The target was HypA from an unclassified member of the Spirochaetota, a maturation factor of the family that helps deliver nickel to hydrogenases. Its binding site comprised an exposed β-strand edge, the adjoining sheet surface and a neighbouring helix. All structures and outcomes described here were computed, and would need to be checked by experiment.

Target sequence: MHEYPAVEQIVKIALRTAGEHHAKRVIAVNIAIGELTGFAEESLQFYFDIMKKETTLTDTVLNIRYITPQLKCSKCGHIFERAGRSFDCPECGGKSAPTTHGTEFFIENIEIETEE

Starting minibinder, 71 residues: QQFQLNEAGGERTYFISRFIRIDKNNNAKLVGWSLRIKDGNEVLYNSVAKTKKEIEKDAKIQLKKFGFKIQ

Predicted starting complex, target first:
């Protein structure tokens, strides 16, 4: 996965949103990233800091919330986060498989300052 | 809406901002107000409320806890 295009998309959406809501400046962009995406936080922050300059995002903090992968038991349907290397369900001992939880990448919300 | 209170090397600031939720289609909806307290780049506290009055009430409490002077 390439962090640069992902950050470019974040910046585009944030700038569009700021324009639509007549923001004087953007204070925060809050994103959620699944741990299975493999994105490196330092790379995301690096590209964001470069792309935000001389825009309404110039003072924006990029906040990242991580989404931990989950397994779902094929026998009882219990959803859990894996402890160690076992795929065994902690409730019933049945076999479990990964879900798509932890593959996400999206903006959750944006905090803006408006002119009033 | 922001100032520093920790002069001994800290850069504490706070923001009360309009809070916008982004949906799965990347559409924006204004849904409330947020309070954010920072020390440099570190977020020390964050909350959201539907009305400005609610967020200002929370700010009155939290800013005092984090050492901001309240007149």
């Amino acid at each position: 996965m390439h962090e640069y295009p992902a950050v470019e998309q974040i910046v585009k959406i944030a700038l569009r949103t700021a324009g639509e809501h007549h923001a004087k400046r953007v204070i925060a962009v809050n994103i959620a990233i699944g741990e299975l995406t493999g994105f490196a936080e330092e790379s995301l922050q690096f590209y964001f800091d470069i792309m935000k300059k001389e825009t309404t995002l110039t003072d924006t903090v990029l906040n990242i919330r991580y989404i931990t992968p989950q397994l779902k038991c094929s026998k009882c349907g219990h959803i859990f986060e894996r402890a160690g290397r076992s795929f065994d369900c902690p409730e019933c001992g049945g076999k479990s498989a990964p879900t798509t939880h932890g593959t996400e990448f999206f903006i959750e919300n944006i905090e803006i300052e408006t002119e009033e | 809406q922001q100032f520093q209170l920790n002069e001994a090397g800290g850069e504490r600031t706070y923001f009360i901002s309009r809070f916008i939720r982004i949906d799965k289609n990347n559409n924006a909806k204004l849904v409330g107000w947020s309070l954010r307290i920072k020390d440099g780049n570190e977020v020390l506290y964050n909350s959201v409320a539907k009305t400005k009055k609610e967020i200002e009430k929370d700010a009155k409490i939290q800013l005092k806890k984090f050492g901001f002077k309240i007149q």

In the starting model, R18, I20 and I22 on the binder's second strand formed backbone hydrogen bonds with target I112, I110 and E108, respectively. Binder I20, N26 and A28 lay against the target helix, while binder S34 and R36 made polar contacts with target E111. Each variant carried mutations in the binder and was compared with the template, the best design up to that point.

## Variant 1

Mutating I to E at position 22 ranked far worse than the starting design. The isoleucine had rested against target I107, E108 and I110 while pairing with the E108 backbone, and without it no reliable complex was predicted. A carboxylate was probably ill suited to a spot flanked by nonpolar side chains and an acidic residue.

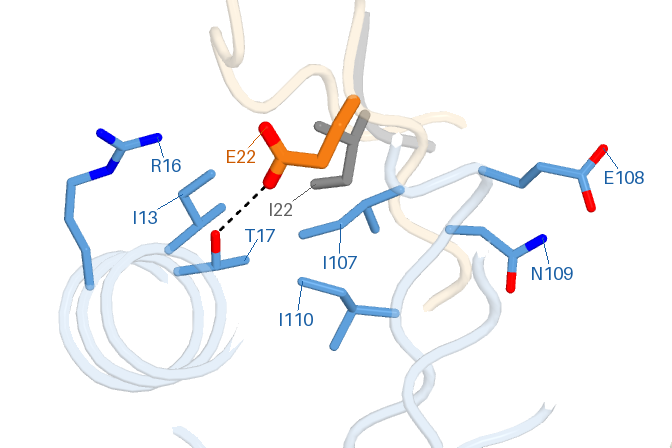
I to E at position 22 near target I13, R16, T17 and I107 to I110, with the old side chain gray, the new one orange and target residues blue. These views use one predicted model apiece and draw its polar contacts as dashes; the text goes by what most predictions agree on, which may be fewer bonds.

## Variant 2

The mutation S to L at position 17 was predicted to be advantageous and was carried forward. On the second strand, serine had reached only target E111, whereas leucine also met I27, I112 and E113. The larger nonpolar side chain presumably covered more of the sheet surface, outweighing the loss of a hydrogen bond between binder R36 and target N30.

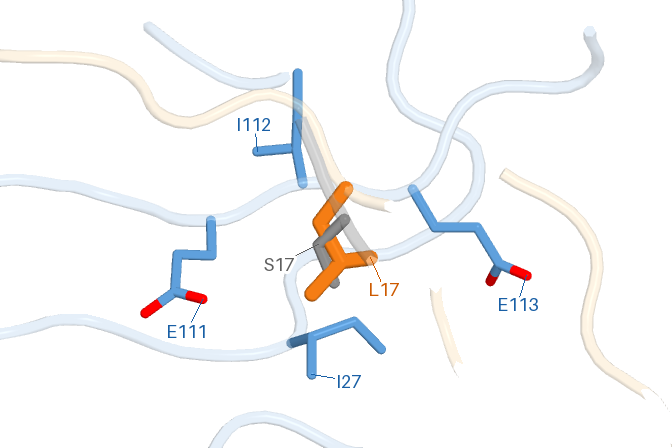
S to L at position 17, with target I27, E111, I112 and E113.

## Variant 3

Combining N to R at position 27 with N to H at position 46 ranked better and gave a new template. Position 27 remained only marginally in contact with target R16. On the fourth strand, asparagine had grazed target E111, but histidine lay against it and formed a hydrogen bond, and binder R36 also settled against this glutamate. These contacts suggested a role for histidine, although neither mutation was tested alone.

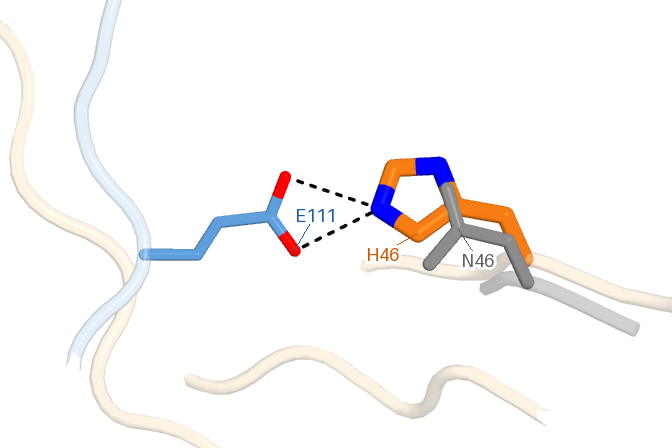
N to H at position 46, beside target E111.

## Variant 4

R to K at position 27 and I to V at position 70 were predicted to be tolerated, with no clear gain, so the template was kept. Either basic residue only brushed target R16, and loop position 70 had no persistent target contact. New contacts from binder F15 to target E113 and binder R18 to target T114 brought no evident benefit.

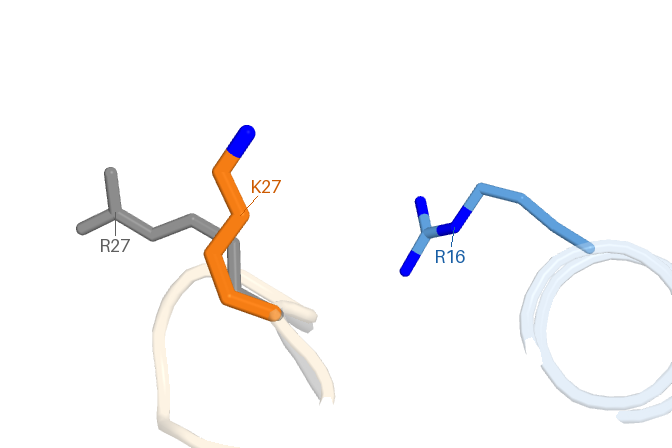
R to K at position 27, beside target R16.

## Variant 5

Changing I to T at position 22 was predicted to be severely damaging. Isoleucine had supplied nonpolar contact with target I107 and I110, and the threonine variant could not be placed with confidence. Because threonine is uncharged, β-branched and comfortable in strands, this position appeared to need hydrophobic bulk as well as strand geometry.

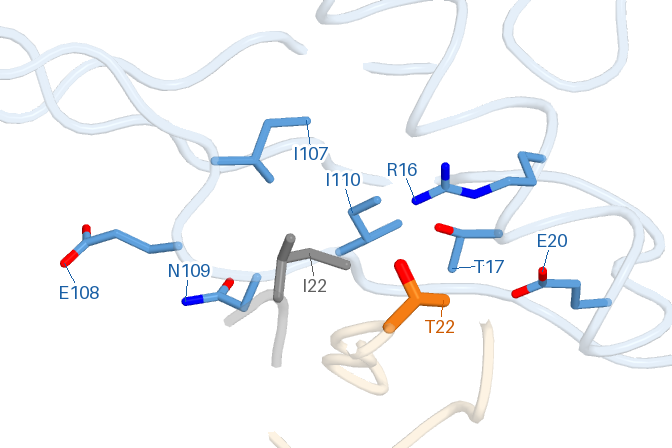
I to T at position 22, overlaid on the template pose, with target R16, T17, E20 and I107 to I110.

## Variant 6

With S to D at position 34, the design ranked far worse. The third-strand serine had hydrogen-bonded to target E111, whereas aspartate made no lasting contact, and binder R36 and H46 no longer nestled against that glutamate. Replacing a hydroxyl donor with a negative charge probably repelled E111 and disturbed the polar group around it.

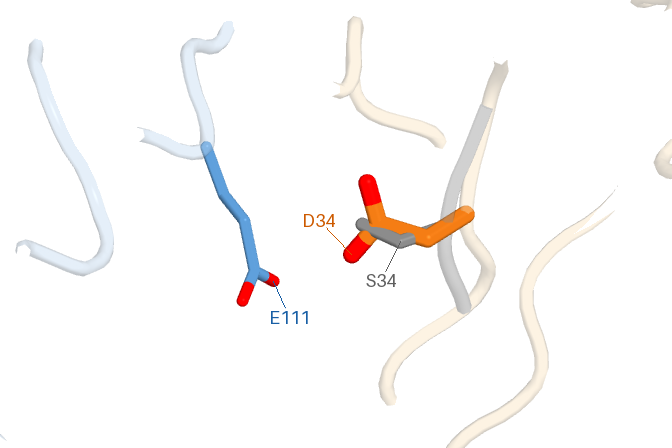
S to D at position 34, with target E111.

## Variant 7

This variant combined L to Y at position 17, I to Y at position 22, N to D at position 26 and A to H at position 28, and ranked far worse. No dependable binding mode emerged. The tyrosines may have fitted poorly along the target strand, while the other mutations altered residues that had met the target helix at I13, R16 and T17. Their separate effects could not be resolved.

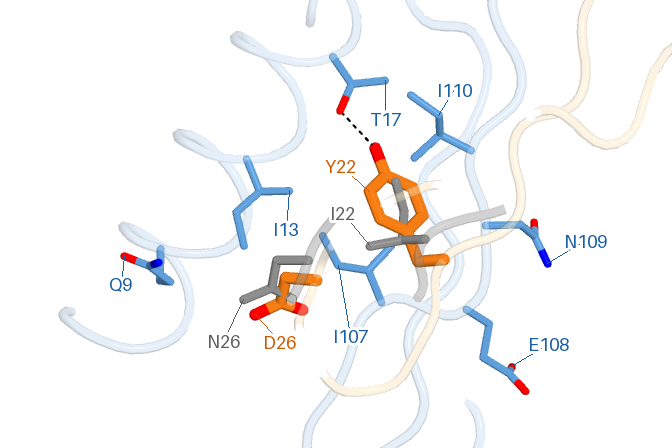
I to Y at position 22 and N to D at position 26, with target Q9, I13, T17 and I107 to I110.

## Variant 8

L to E at position 17, R to S at position 18, R to K at position 21 and I to P at position 22 were together predicted to be highly damaging. All lay on the pairing strand, and the binder's placement became uncertain. Proline lacks an amide hydrogen and could have disrupted pairing with target E108, while glutamate replaced the leucine that had covered target I27. Neither explanation was isolated.

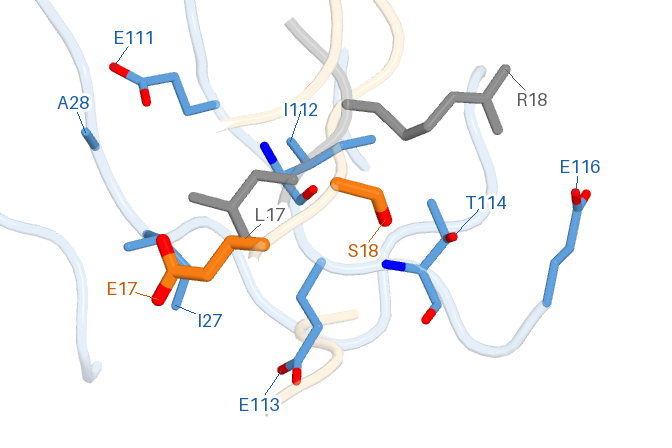
L to E at position 17 and R to S at position 18, overlaid on the template pose, with target I27, A28, E111 to T114 and E116.

## Variant 9

Pairing R to Y at position 21 with H to R at position 46 ranked worse. Position 21 stayed at the fringe of target E108 and N109. At position 46, a salt bridge to target E111 replaced the histidine's hydrogen bond and close contact. The ring may have fitted better than a flexible charged chain, though the tyrosine could also have contributed.

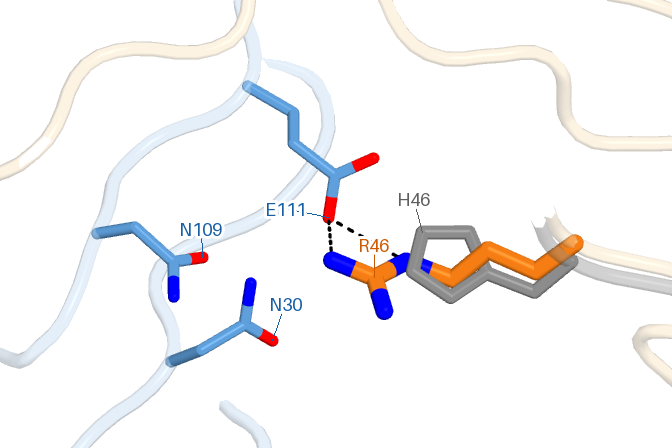
H to R at position 46, with target N30, N109 and E111.

## Variant 10

F to Y at position 15, L to P at position 30, K to Y at position 38 and E to K at position 42 together ranked better, and all entered the template. Binder Y15 and P30 preserved the earlier contacts with target I27 and H21, respectively. Binder Y38 gained a glancing contact with target I27, while position 42 remained unengaged. These small differences did not explain the improvement.

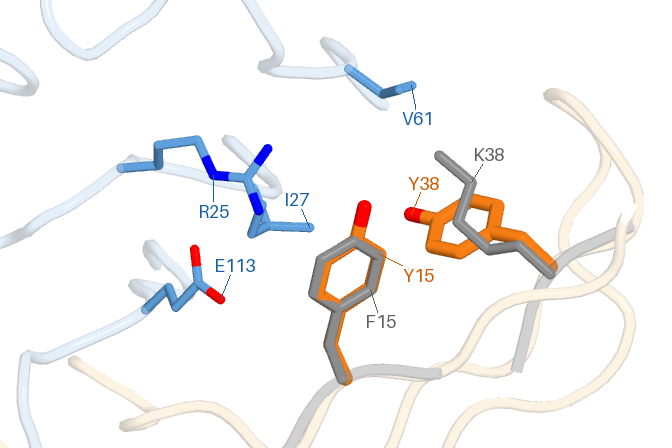
F to Y at position 15 and K to Y at position 38, with target R25, I27, V61 and E113.

## Variant 11

The ranking was essentially unchanged by T to E at position 13 together with R to K at position 27, and neither was retained. Position 13, although on the second strand, did not consistently reach the target in either form. Lysine, like arginine, only skimmed target R16.

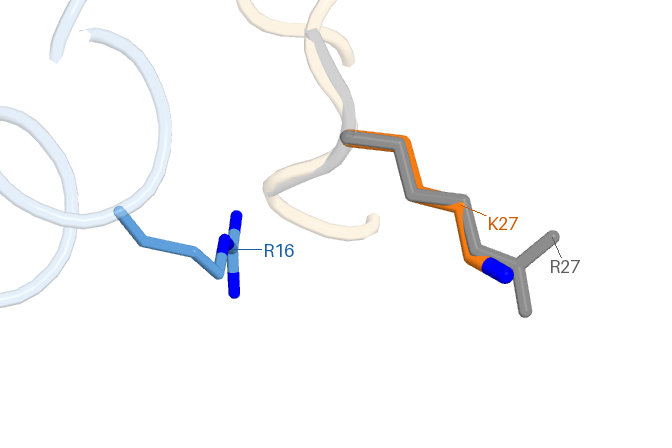
R to K at position 27, shown with target R16.

## Variant 12

F to Y at position 3 and R to K at position 27 were predicted to be tolerated without improving on the template. Both were conservative mutations at peripheral sites: loop position 3 made no sustained target contact, and position 27 again had minimal contact with target R16.

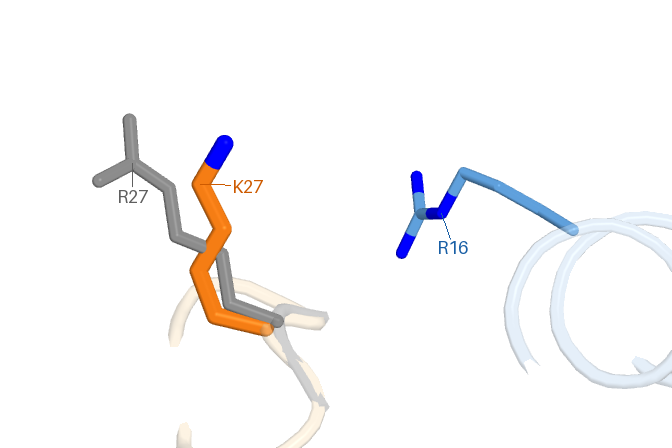
Target R16 and the binder mutation R to K at position 27.

## Variant 13

L to W at position 17, R to F at position 18, R to V at position 21 and R to K at position 36 ranked far worse as a set. The complex could not be modelled reliably. Binder R36 had touched target A28, hydrogen-bonded to N30 and formed a salt bridge with E111, an arrangement that lysine might not reproduce. Tryptophan may also have been too large for the leucine site, but no single cause was established.

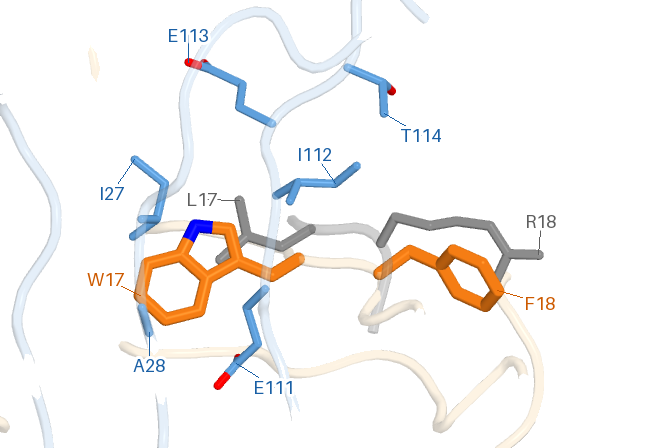
L to W at position 17 and R to F at position 18, overlaid on the template pose, with target I27, A28 and E111 to T114.

## Variant 14

Introducing N to M at position 6, E to K at position 7, L to A at position 17 and F to Y at position 66 was predicted to be strongly damaging. Of these sites, only position 17 engaged the target, and alanine kept contact with E111 while losing I27, I112 and E113. Binder H46 lost its hydrogen bond to target E111, although binder Y15 gained such a bond. Reduced nonpolar coverage was a likely, though unisolated, cause.

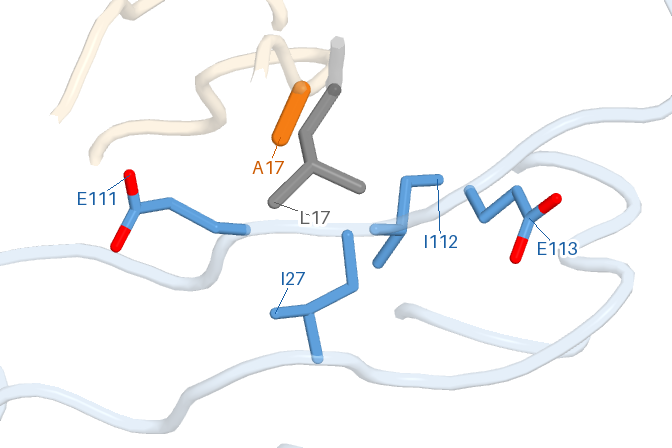
L to A at position 17, with target I27, E111, I112 and E113.

## Variant 15

L to Q at position 17 with S to F at position 34 ranked far worse. No trustworthy arrangement of the chains was found. Glutamine put a polar amide where leucine had met target I27, and phenylalanine replaced the hydroxyl bonded to target E111 with a bulky ring. Either could have been responsible.

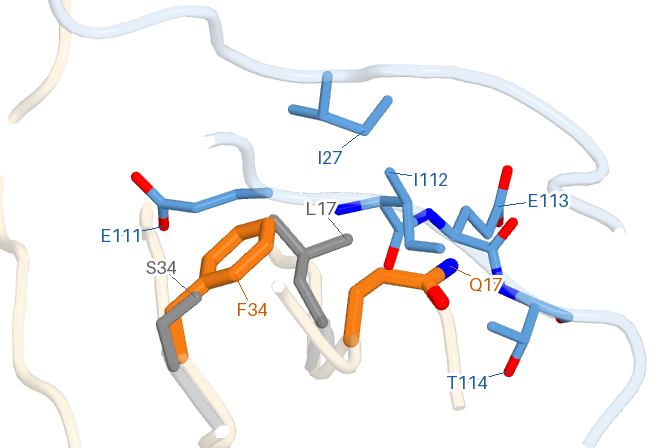
L to Q at position 17 and S to F at position 34, overlaid on the template pose, with target I27 and E111 to T114.

## Variant 16

G to A at position 10 ranked about level with the template and was not carried forward. Neither residue made a stable target contact from this end of the second strand, so the added methyl group presumably had little to act on.

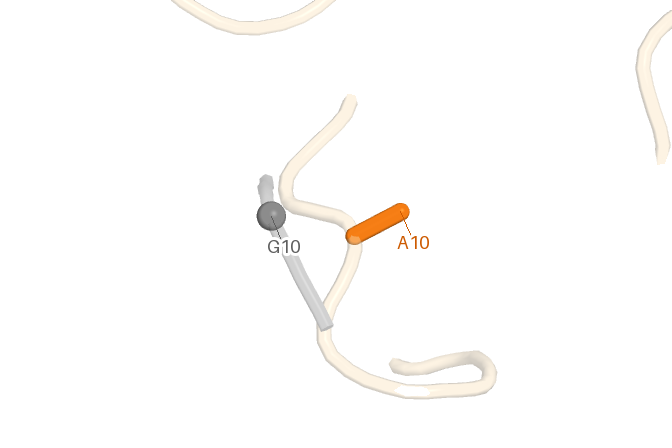
G to A at position 10, with no target residue near enough to be drawn.

## Variant 17

L to E at position 17, N to D at position 26, R to M at position 27 and A to N at position 28 were jointly predicted to be very damaging. Binder E17 still touched target I27 and formed a salt bridge with R25, but lay close to the like-charged E113. The other mutated residues lost their contacts with the target helix. The binder shifted, so that its I20 replaced R18 as the backbone partner of target I112. The salt bridge apparently could not offset the lost helix contacts and altered strand register.

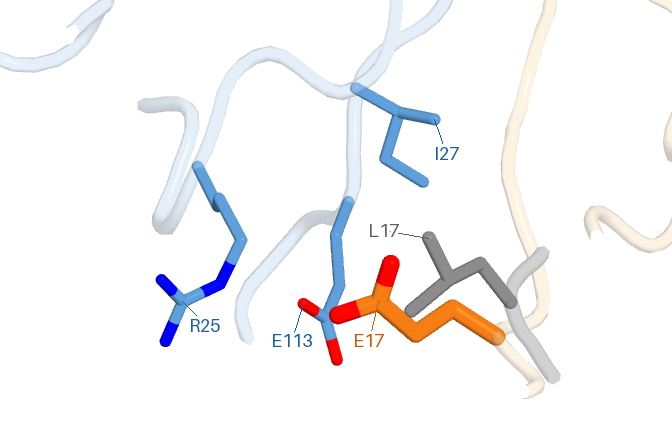
L to E at position 17, with the template binder overlaid on the variant pose and target R25, I27 and E113 drawn.

## Final design and target preferences

Variant 10 was the best design overall, ranking far better than the start, with a confidently predicted interface. It carried Y15, L17, R27, P30, Y38, K42 and H46 as its mutated residues.

Final sequence: QQFQLNEAGGERTYYILRFIRIDKNNRAKPVGWSLRIYDGNKVLYHSVAKTKKEIEKDAKIQLKKFGFKIQ

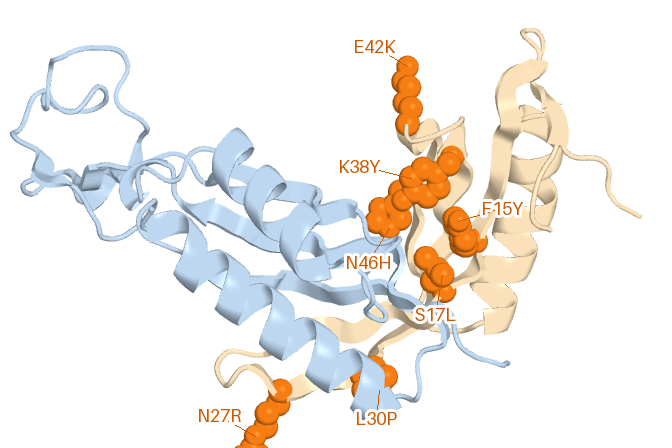
The final complex, with the target pale blue, the binder pale orange and side chains differing from the start as orange spheres.

The predictions favored a binder strand paired through positions 18, 20 and 22 with target I112, I110 and E108. Single mutations supported sizeable aliphatic side chains along it: leucine at position 17, reaching target I27 and E111 to E113, and isoleucine at position 22, against target I107 and I110. Around target E111, the favored arrangement was a small hydrogen-bond donor at position 34, with arginine at 36 and histidine at 46, the latter two supported only by combined mutations. Binder I20, N26, A28 and P30 covered the target helix.

The predictions disfavored glutamate or threonine at position 22 and aspartate at position 34. Combinations that replaced binder L17 with small, polar or aromatic residues, or altered N26 and A28, also ranked far worse. The mutations tried at peripheral positions 3, 10, 13 and 70, and lysine at 27, were predicted to be tolerated but offered no advantage.